Redesigning a nanobody against a DUF6934 family protein, variant by variant

The target is a DUF6934 family protein from Spirosomataceae, and the sequence shown may be one domain of it. The binder is a nanobody, a single antibody domain that grips mainly through three loops, CDR1 to CDR3. Numbering simply counts along each chain.

Target sequence: MTEPFYEFTILDKAHRFDFVSIGERIIKKTIIFHQTHHSGIYSLTLADITENQELDVYNVSDNGDMRTILSTVLRTISVFLERYPKAKVVFSGSTPSRTRLYQIAINHELSNFQSRFLIEGYTQKNGFEPFTKNKSYDGFAISVKKP

Starting nanobody: QVQLVESGGGLVQAGGSLRLSCAVSGRTFGLYTMGWFRQAPGKEREFVATIIFGSGRTLYADSVKGRFTISRDTAKNMVFLQMNSLKIEDTALYYCAVSDLPFGFLLRKEDDYAYWGQGTQVTVSS

Modelled complex:
């Protein structure tokens, strides 16, 4: 069984993924991949698309569907890395609690993802290391496994 | 497309206080951490303080810990550096910087920061 995720529209050469969160409300959301100043390293931003077509990155709404949203984020990472296999995607939650929710979402997808992707957890003390279930992390990285 | 504008520098007597401000404008996504660095004449630029924009977690250089406080106003996209008990050795050009590396990283190195202001001079006299 796979976790549910929202269907998304692939935009901007797979750098933007728009979808609609359907829960307590109907909320337009986007996931944007942005190259960092380190070559080959991308970050991602989850945001609400406001009525003014602006992005709200700080007050991203919870529509009762956060598990589905985070599963959708992981699916967009998979699509992005299929298009850009030399990239590394680094990400974390906007809060410590959302970072923990990402860790839970990664745990659920781990067996499906580990065949194709290297998943790393970040701690300030140790930097990046292979993702370990039940260890607390400050952020994550996903990249394509080398053959 | 990201602009950083520092303000609040000036001349102050040793033992005094000064508050620096940094306003971030332009692109609003993919920016996660703000920091302050400083460069004294003839020296390398050094880390002073950093704050994670979302969580508010902070980190300080040992030389300023207990005297300087970094804070943020997320509604105004501003970061502040409150400098108390100033010493002559705090004299430097103070730079605001912002990182495009995601949350959960407390960033101390210049190379961790993508965009930089032009700096504001702080001069501490005896």
């Amino acid at each position: 069984m796979t976790e549910p995720f929202y269907e998304f529209t692939i935009l901007d050469k797979a750098h933007r993924f728009d979808f609609v969160s359907i829960g307590e409300r109907i909320i337009k959301k986007t996931i944007i991949f942005h190259q960092t100043h380190h070559s080959g390293i991308y970050s991602l931003t989850l945001a609400d698309i406001t009525e003014n077509q602006e992005l709200d990155v700080y007050n991203v709404s919870d529509n009762g569907d956060m598990r589905t949203i985070l599963s959708t984020v992981l699916r967009t990472i998979s699509v992005f890395l299929e298009r850009y296999p030399k990239a590394k995607v680094v990400f974390s939650g906007s809060t410590p609690s959302r970072t923990r929710l990402y860790q839970i979402a990664i745990n659920h997808e781990l067996s499906n993802f580990q065949s194709r992707f290297l998943i790393e957890g970040y701690t300030q003390k140790n930097g990046f290391e292979p993702f370990t279930k039940n260890k607390s992390y400050d952020g994550f990285a996903i990249s394509v496994k080398k053959p | 497309q990201v602009q950083l504008v520092e303000s609040g520098g000036g001349l102050v007597q040793a033992g005094g206080s000064l508050r620096l401000s940094c306003a971030v404008s332009g692109r609003t996504f993919g920016l996660y951490t703000m920091g302050w660095f400083r460069q004294a004449p003839g020296k390398e630029r050094e880390f002073v303080a950093t704050i994670i924009f979302g969580s508010g977690r902070t980190l300080y250089a040992d030389s300023v810990k207990g005297r300087f406080t970094i804070s943020r106003d997320t509604a105004k996209n501003m970061v502040f550096l409150q400098m108390n008990s100033l010493k002559i050795e705090d004299t430097a050009l103070y730079y605001c910087a912002v990182s495009d590396l995601p949350f959960g990283f407390l960033l101390r190195k210049e190379d961790d920061y993508a965009y930089w202001g032009q700096g504001t001079q702080v001069t501490v006299s005896s």

The site combines strands and loops. One part is greasy and aromatic, with Val90, Phe91, Tyr122 and Phe128. Another is more polar, running from Thr36 and His37 to Ser43 and Thr45. Tyr58 and Ser94 lie in loops, and Asp138 adds a negative charge. Structures and outcomes here are both computed, with each design judged on its modelled interface; nothing is measured. Each variant modifies the current lead, which at first is the starting nanobody.

The first variant combines Leu31 to Pro, Tyr32 to Gln, Gly54 to Glu and Leu101 to Asn. In the lead, Leu31 and Gly54 lightly touch target Tyr58 and Ser94, respectively. Tyr32 hydrogen-bonds to Ser43, Thr45 and the backbone of Leu44, while Leu101 in CDR3 lies against Thr36, His37 and His38. Predicted affinity is far lower, so the lead stays. The model is too unsure of the pose for new contacts to be read. Swapping greasy Leu101 for a polar residue may contribute, but four substitutions arrive together.

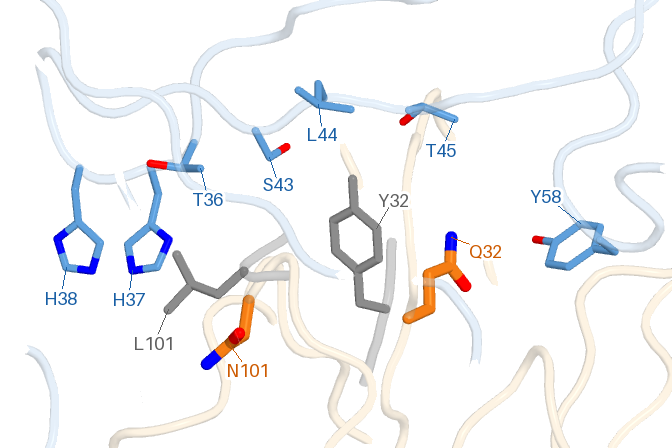
Close-up of Tyr32 to Gln and Leu101 to Asn near target residues His37, Ser43 and Thr45, with the old side chains gray, the new ones orange and the target blue. Throughout, dashed lines are the polar contacts of just the one model drawn; only those that persist from model to model count as bonds in the text.

The next variant carries Gly54 to His, Leu101 to His, Phe105 to Leu and Asp111 to Asn. Phe105 packs against Tyr122 and Phe128 in the lead, and Asp111 reaches His37 through its backbone. This variant is predicted to bind worse, and the lead is retained. His54 gains Tyr58 and Asn111 keeps the backbone bond, but His101 has only light contact with its old neighbors and Leu105 loses Phe128. The thinner greasy contact in CDR3 is a plausible cause.

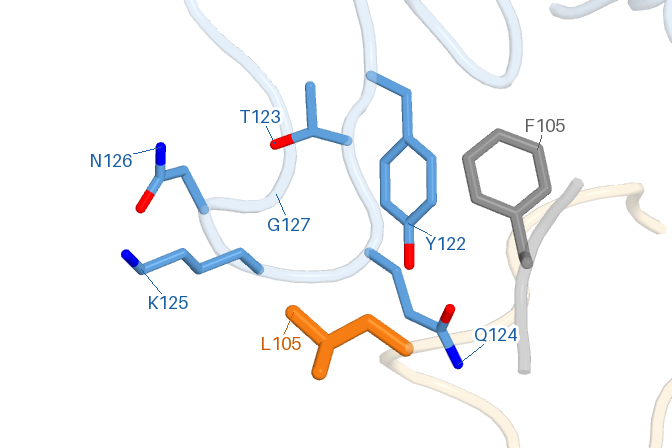
Close-up of Phe105 to Leu near target residues Tyr122 and Gln124, with the old binder laid onto the new pose.

Arg27 to Tyr, Leu31 to Val, Gly54 to Ile and Ala114 to Val come next. Arg27 has no steady target contact in the lead, Leu31 and Gly54 make light ones, and Ala114 packs on His37. The variant underperforms in silico and is set aside. Yet Ile54 now packs on Tyr58 and Ser94, and Val114 still reaches His37. Tyr32 gains packing on Thr45 but loses its hydrogen bond to Ser43. These contacts do not clearly explain the drop.

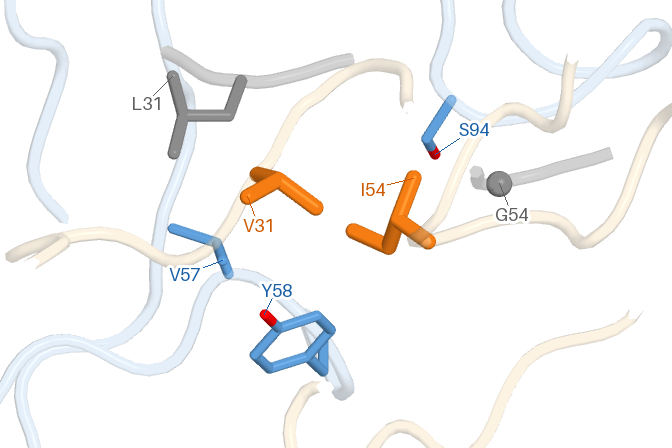
Close-up of Gly54 to Ile and Leu31 to Val near target residues Val57, Tyr58 and Ser94.

Another variant joins Asp100 to Lys, Leu101 to His and Asp111 to Thr. Asp100 packs on Thr36 and His37, and its side chain hydrogen-bonds to His37, including the backbone. The predicted effect is strongly negative, and the lead is unchanged. No reliable pose emerges, so the new contacts are unknown. Replacing an acid with a positively charged side chain beside His37 probably hurts, though His101 may share the blame.

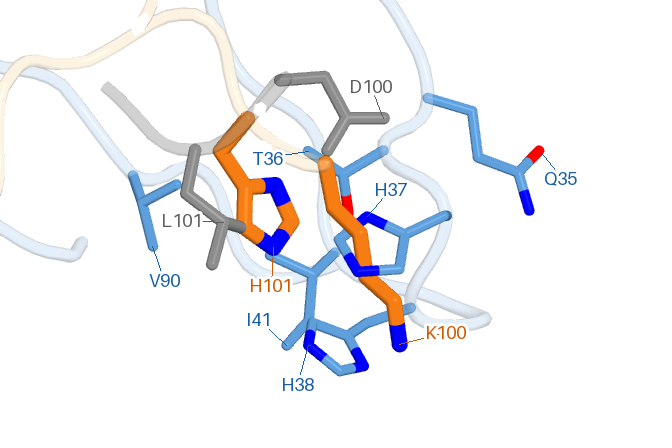
Close-up of Asp100 to Lys and Leu101 to His near target residues Thr36, His37 and His38, with the variant laid onto the earlier design's pose.

The following set is Phe29 to Tyr, Phe53 to Leu, Pro102 to Gly and Leu106 to Gly. Phe29 lightly touches several residues, including Ile32 and Thr45; Phe53 packs on Tyr58; Pro102 packs on Ser43, Val90 and Phe91; and Leu106 grazes Gln124. The variant is predicted to bind better and becomes the current lead. Leu53 keeps Tyr58, while Gly102 trades side-chain packing for backbone hydrogen bonds to Ser43 and Ser92. Without a side chain, glycine may let the loop sit closer to the strand. The gain belongs to the set, not to any one member.

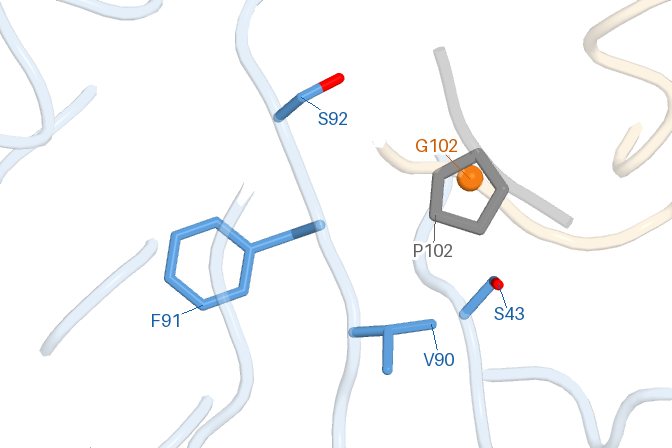
Close-up of Pro102 to Gly near target residues Ser43, Val90, Phe91 and Ser92.

From this new lead, a variant takes Ile52 to Val, Phe103 to Leu, Arg108 to Thr and Asp111 to Ser. Phe103 now packs on Val90, Phe91, Tyr122 and Phe128. Ile52 and Arg108 lack steady target contacts, and Asp111 bonds through its backbone to His37 and His38. Predicted affinity is higher, and this variant takes over as the current lead. Leu103 keeps Tyr122 and Phe128 and adds Gly139, Ser111 preserves the backbone bonds, and neighboring Gly104 gains one to Ser92. A smaller greasy residue at 103 may suit the pocket, but the contacts cannot isolate its effect.

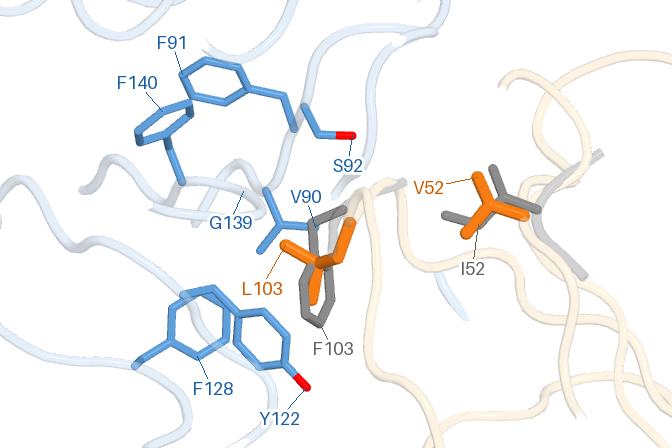
Close-up of Phe103 to Leu and Ile52 to Val near target residues Val90, Tyr122, Phe128 and Gly139.

Arg57 to Ser, Leu101 to Ile, Phe105 to His and Ser111 to Pro form the next combination. In the lead, Arg57 in CDR2 packs on Pro96 and forms a salt bridge with Asp138, against which Phe105 also packs. The combination is predicted to impair binding, so the lead holds. Ile101 and Pro111 keep their predecessors' contacts, and His105 turns to Gln124, but Ser57 touches nothing steadily. Losing the charge pairing with Asp138 is the likeliest reason.

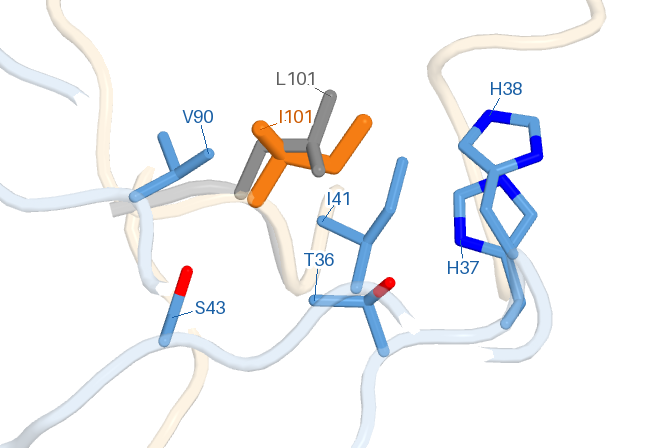
Close-up of Leu101 to Ile near target residues Thr36, His37 and His38.

A further variant has Leu53 to Gln, Ser55 to Asn and Asp112 to Glu. Leu53 packs on Tyr58, Ser55 brushes Ser94 and Pro96, and Asp112 brushes His37. It is predicted to bind worse and is not carried forward. Gln53 still packs on Tyr58 and Asn55 gains Pro96, but Arg57 loses its packing there and Leu103 loses Gly139. Polar Gln53 may be a poorer partner for an aromatic ring than leucine, though the losses elsewhere could matter as much.

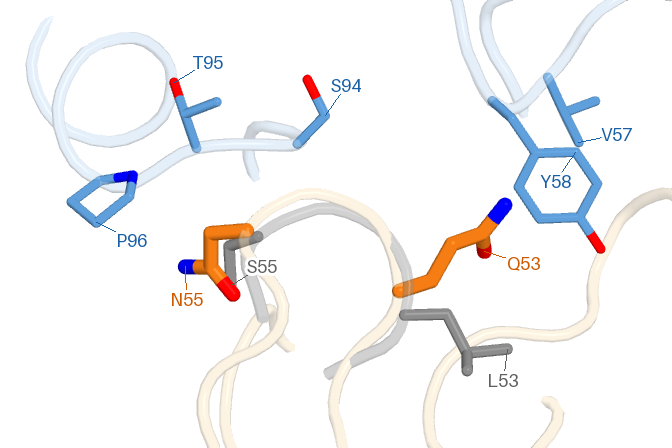
Close-up of Ser55 to Asn and Leu53 to Gln near target residues Tyr58, Ser94 and Pro96.

Next come Tyr32 to Phe, Ser55 to Lys, Gly102 to Ser and Leu103 to Ile. Tyr32 here hydrogen-bonds to His34, Thr45 and the backbone of Leu44, and packs on His34 and Ser43. Predicted affinity is essentially level, and the lead keeps its place. Phe32 retains only the packing on Ser43, Lys55 packs on Thr95, Ser102 preserves the backbone bonds, and Ile103 loses only Gly139. Losing the tyrosine's polar contacts may cost little, or gains elsewhere may hide the cost.

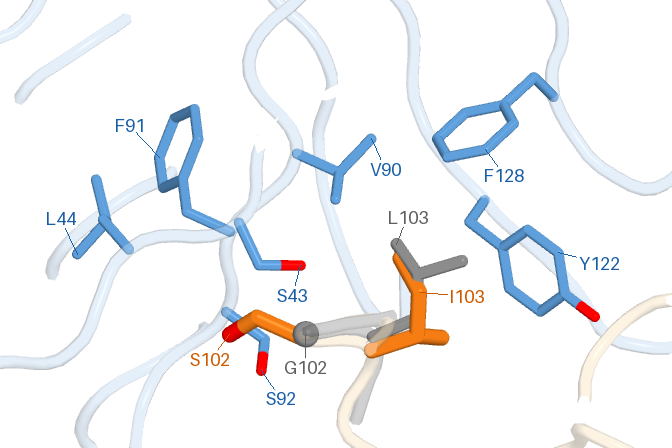
Close-up of Leu103 to Ile and Gly102 to Ser near target residues Ser43, Ser92, Tyr122 and Phe128.

Now Gly54 to Arg, Gly102 to Lys, Leu103 to Tyr and Leu107 to Met are tried together. Gly54 makes light contacts, Gly102 bonds through its backbone to Ser43 and Ser92, and Leu107 packs on Tyr122. The variant is predicted to bind far worse, leaving the lead in place. Arg54 gains hydrogen bonds to Ser94 and the Tyr58 backbone, and Tyr103 packs on Val90, Tyr122 and Phe128; Met107 loses steady contact. One likely penalty is that Arg54 sits near the target's Arg98, where like charges repel.

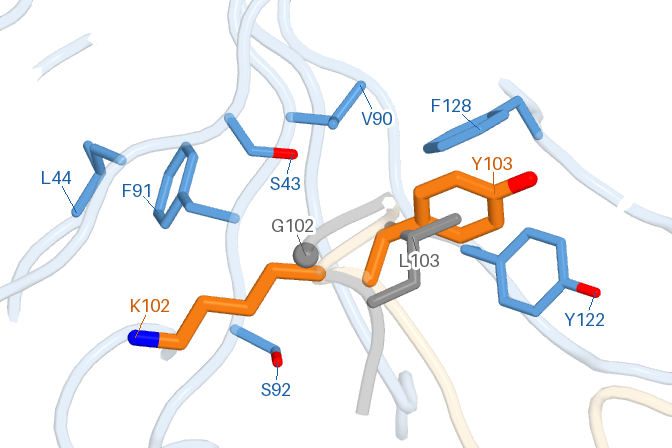
Close-up of Leu103 to Tyr and Gly102 to Lys near target residues Ser43, Val90, Tyr122 and Phe128.

A smaller set pairs Tyr29 to Phe and Arg57 to Ile with Leu107 to Ile. Tyr29 packs on Ile32 and His34, Arg57 holds its salt bridge to Asp138, and Leu107 packs on Tyr122. Predicted affinity falls a long way, and the lead survives. Phe29 keeps its neighbors and adds Val57. Ile57 still packs on Pro96 but cannot pair with Asp138's charge, the probable main loss, while Ile107 makes no steady contact.

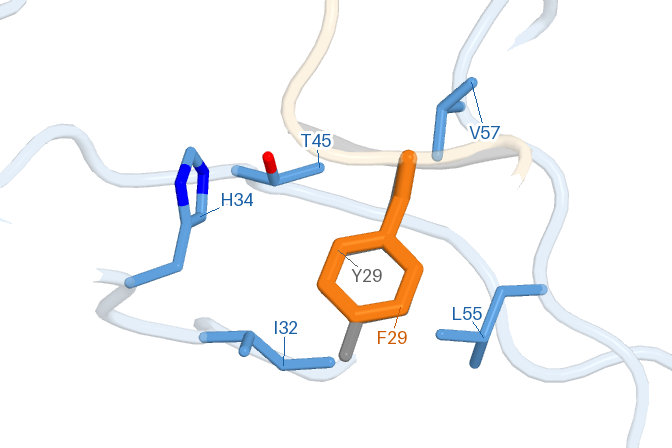
Close-up of Tyr29 to Phe near target residues Ile32, His34 and Val57.

Thr28 to Leu, Tyr32 to Leu, Gly104 to Asn and Leu107 to Glu follow. Thr28 grazes Val57, Tyr32 has the contacts described above, and Gly104 bonds through its backbone to Ser92 and Asp138. In silico, the variant underperforms the lead by a wide margin and is dropped. Leu32 and Glu107 make no steady contact, and Asn104 swaps the backbone bonds for a side-chain one to the Gly93 backbone. Loss of the aromatic ring at 32 may contribute, but no single substitution can be singled out.

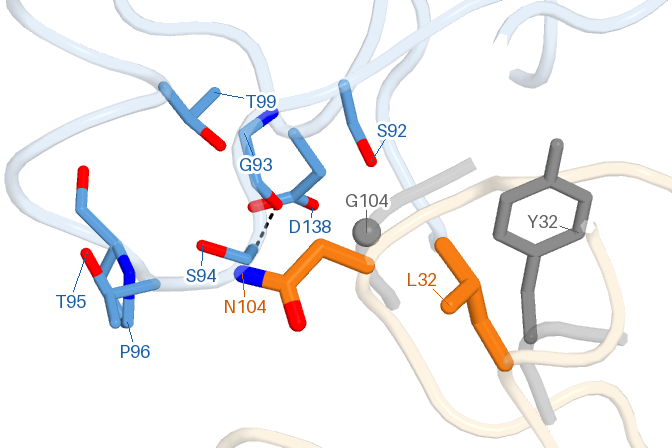
Close-up of Gly104 to Asn and Tyr32 to Leu near target residues Ser92, Gly93 and Asp138.

The next variant brings Arg27 to Lys, Leu103 to Glu and Tyr113 to Gln. Arg27 and Tyr113 only graze His34 and His37, whereas Leu103 packs on Tyr122, Phe128 and Gly139. The predicted effect is strongly negative, so the lead remains. Glu103 leaves that greasy surface, packing on Ser94 and bonding through its backbone to Ser92. A charged side chain is a poor match for the aromatic patch, which is the likeliest problem.

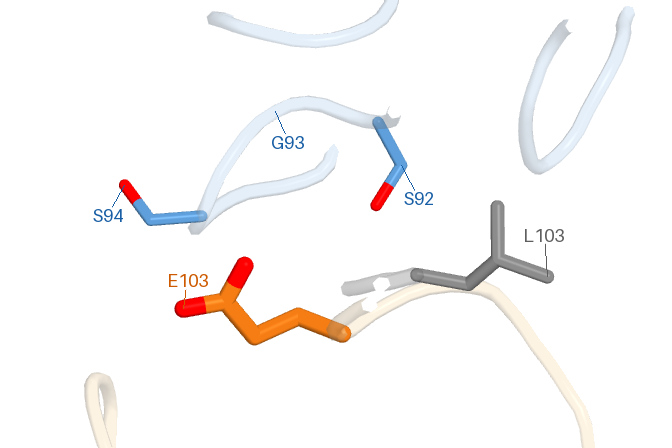
Close-up of Leu103 to Glu near target residues Ser92, Gly93 and Ser94, with the old binder laid onto the new pose.

Tyr32 to Phe returns, this time with Phe105 to Val and Leu107 to Phe. Tyr32 has its polar contacts to lose, Phe105 packs on Asp138, and Leu107 packs on Tyr122. This variant outperforms the lead in silico and replaces it. Phe32 keeps Ser43, Phe107 only brushes Tyr122, and Val105 packs on Tyr122, Gln124 and Asp138. The broader contact at 105 may help, although the three substitutions are not separated.

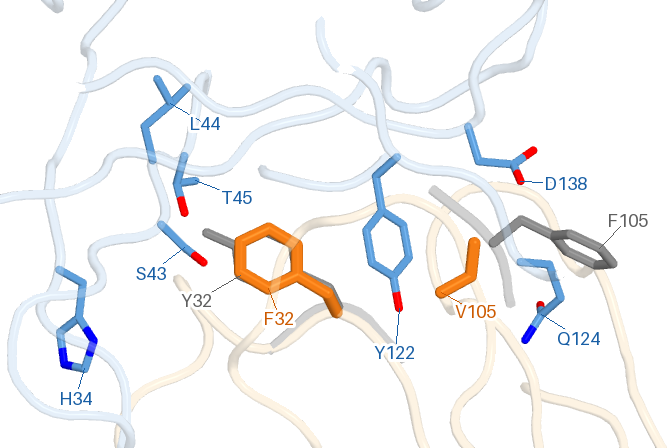
Close-up of Tyr32 to Phe and Phe105 to Val near target residues Ser43, Tyr122, Gln124 and Asp138.

Against this lead stands a variant with Leu53 to Ile, Leu103 to Tyr, Phe107 to Trp and Ser111 to Leu. Leu53 packs on Tyr58, Leu103 on Val90, Tyr122 and Phe128, and Ser111 bonds through its backbone to His37 and His38. The variant is predicted to bind worse, and the lead is kept. Ile53 and Tyr103 hold the same contacts and Trp107 gains Tyr122, yet Arg57 loses its salt bridge with Asp138. That loss is a reasonable explanation, with Gly104's lost bond to Ser92 another candidate.

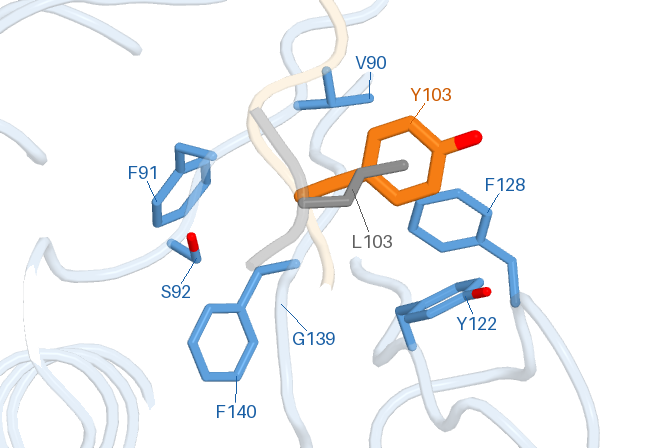
Close-up of Leu103 to Tyr near target residues Val90, Tyr122, Phe128 and Gly139.

The best design overall is therefore the variant with Phe32, Val105 and Phe107, which is predicted to bind far better than the starting nanobody.

Final design: QVQLVESGGGLVQAGGSLRLSCAVSGRTYGLFTMGWFRQAPGKEREFVATIVLGSGRTLYADSVKGRFTISRDTAKNMVFLQMNSLKIEDTALYYCAVSDLGLGVGFTKESDYAYWGQGTQVTVSS

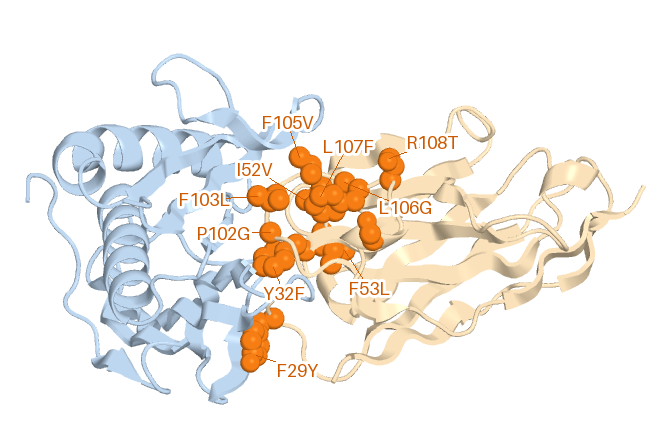
The whole final complex, with the target pale blue, the binder pale orange and the side chains that differ from the start shown as orange spheres.

For this target, the predictions favor a CDR3 that combines greasy side chains with close backbone contact. Leucine suits 103, facing Val90, Tyr122 and Phe128; isoleucine appears in a variant that breaks even, while glutamate and tyrosine appear only in losing sets. At 101, leucine fits beside Thr36, His37 and His38, and polar replacements always accompany losses. Glycine at 102 allows backbone bonds to Ser43 and Ser92; serine keeps them too. Valine at 105 belongs to the best set.

Charge matters at two places. An acid at 100 suits His37, and arginine at 57 suits Asp138: both variants that replace this arginine lose ground, though never with that change alone. In CDR1, position 32 favors an aromatic ring, with phenylalanine apparently sufficient. In CDR2, leucine at 53 serves Tyr58 well. Position 111 reaches His37 through its backbone, so its best side chain remains unsettled.

The predictions advise against charge on the aromatic patch and against a positive charge near Arg98. They also give no support for enlarging Gly54: all four larger replacements sit in losing sets, even where they add contacts. Because substitutions were always combined, these are leanings to test one at a time, not settled rules.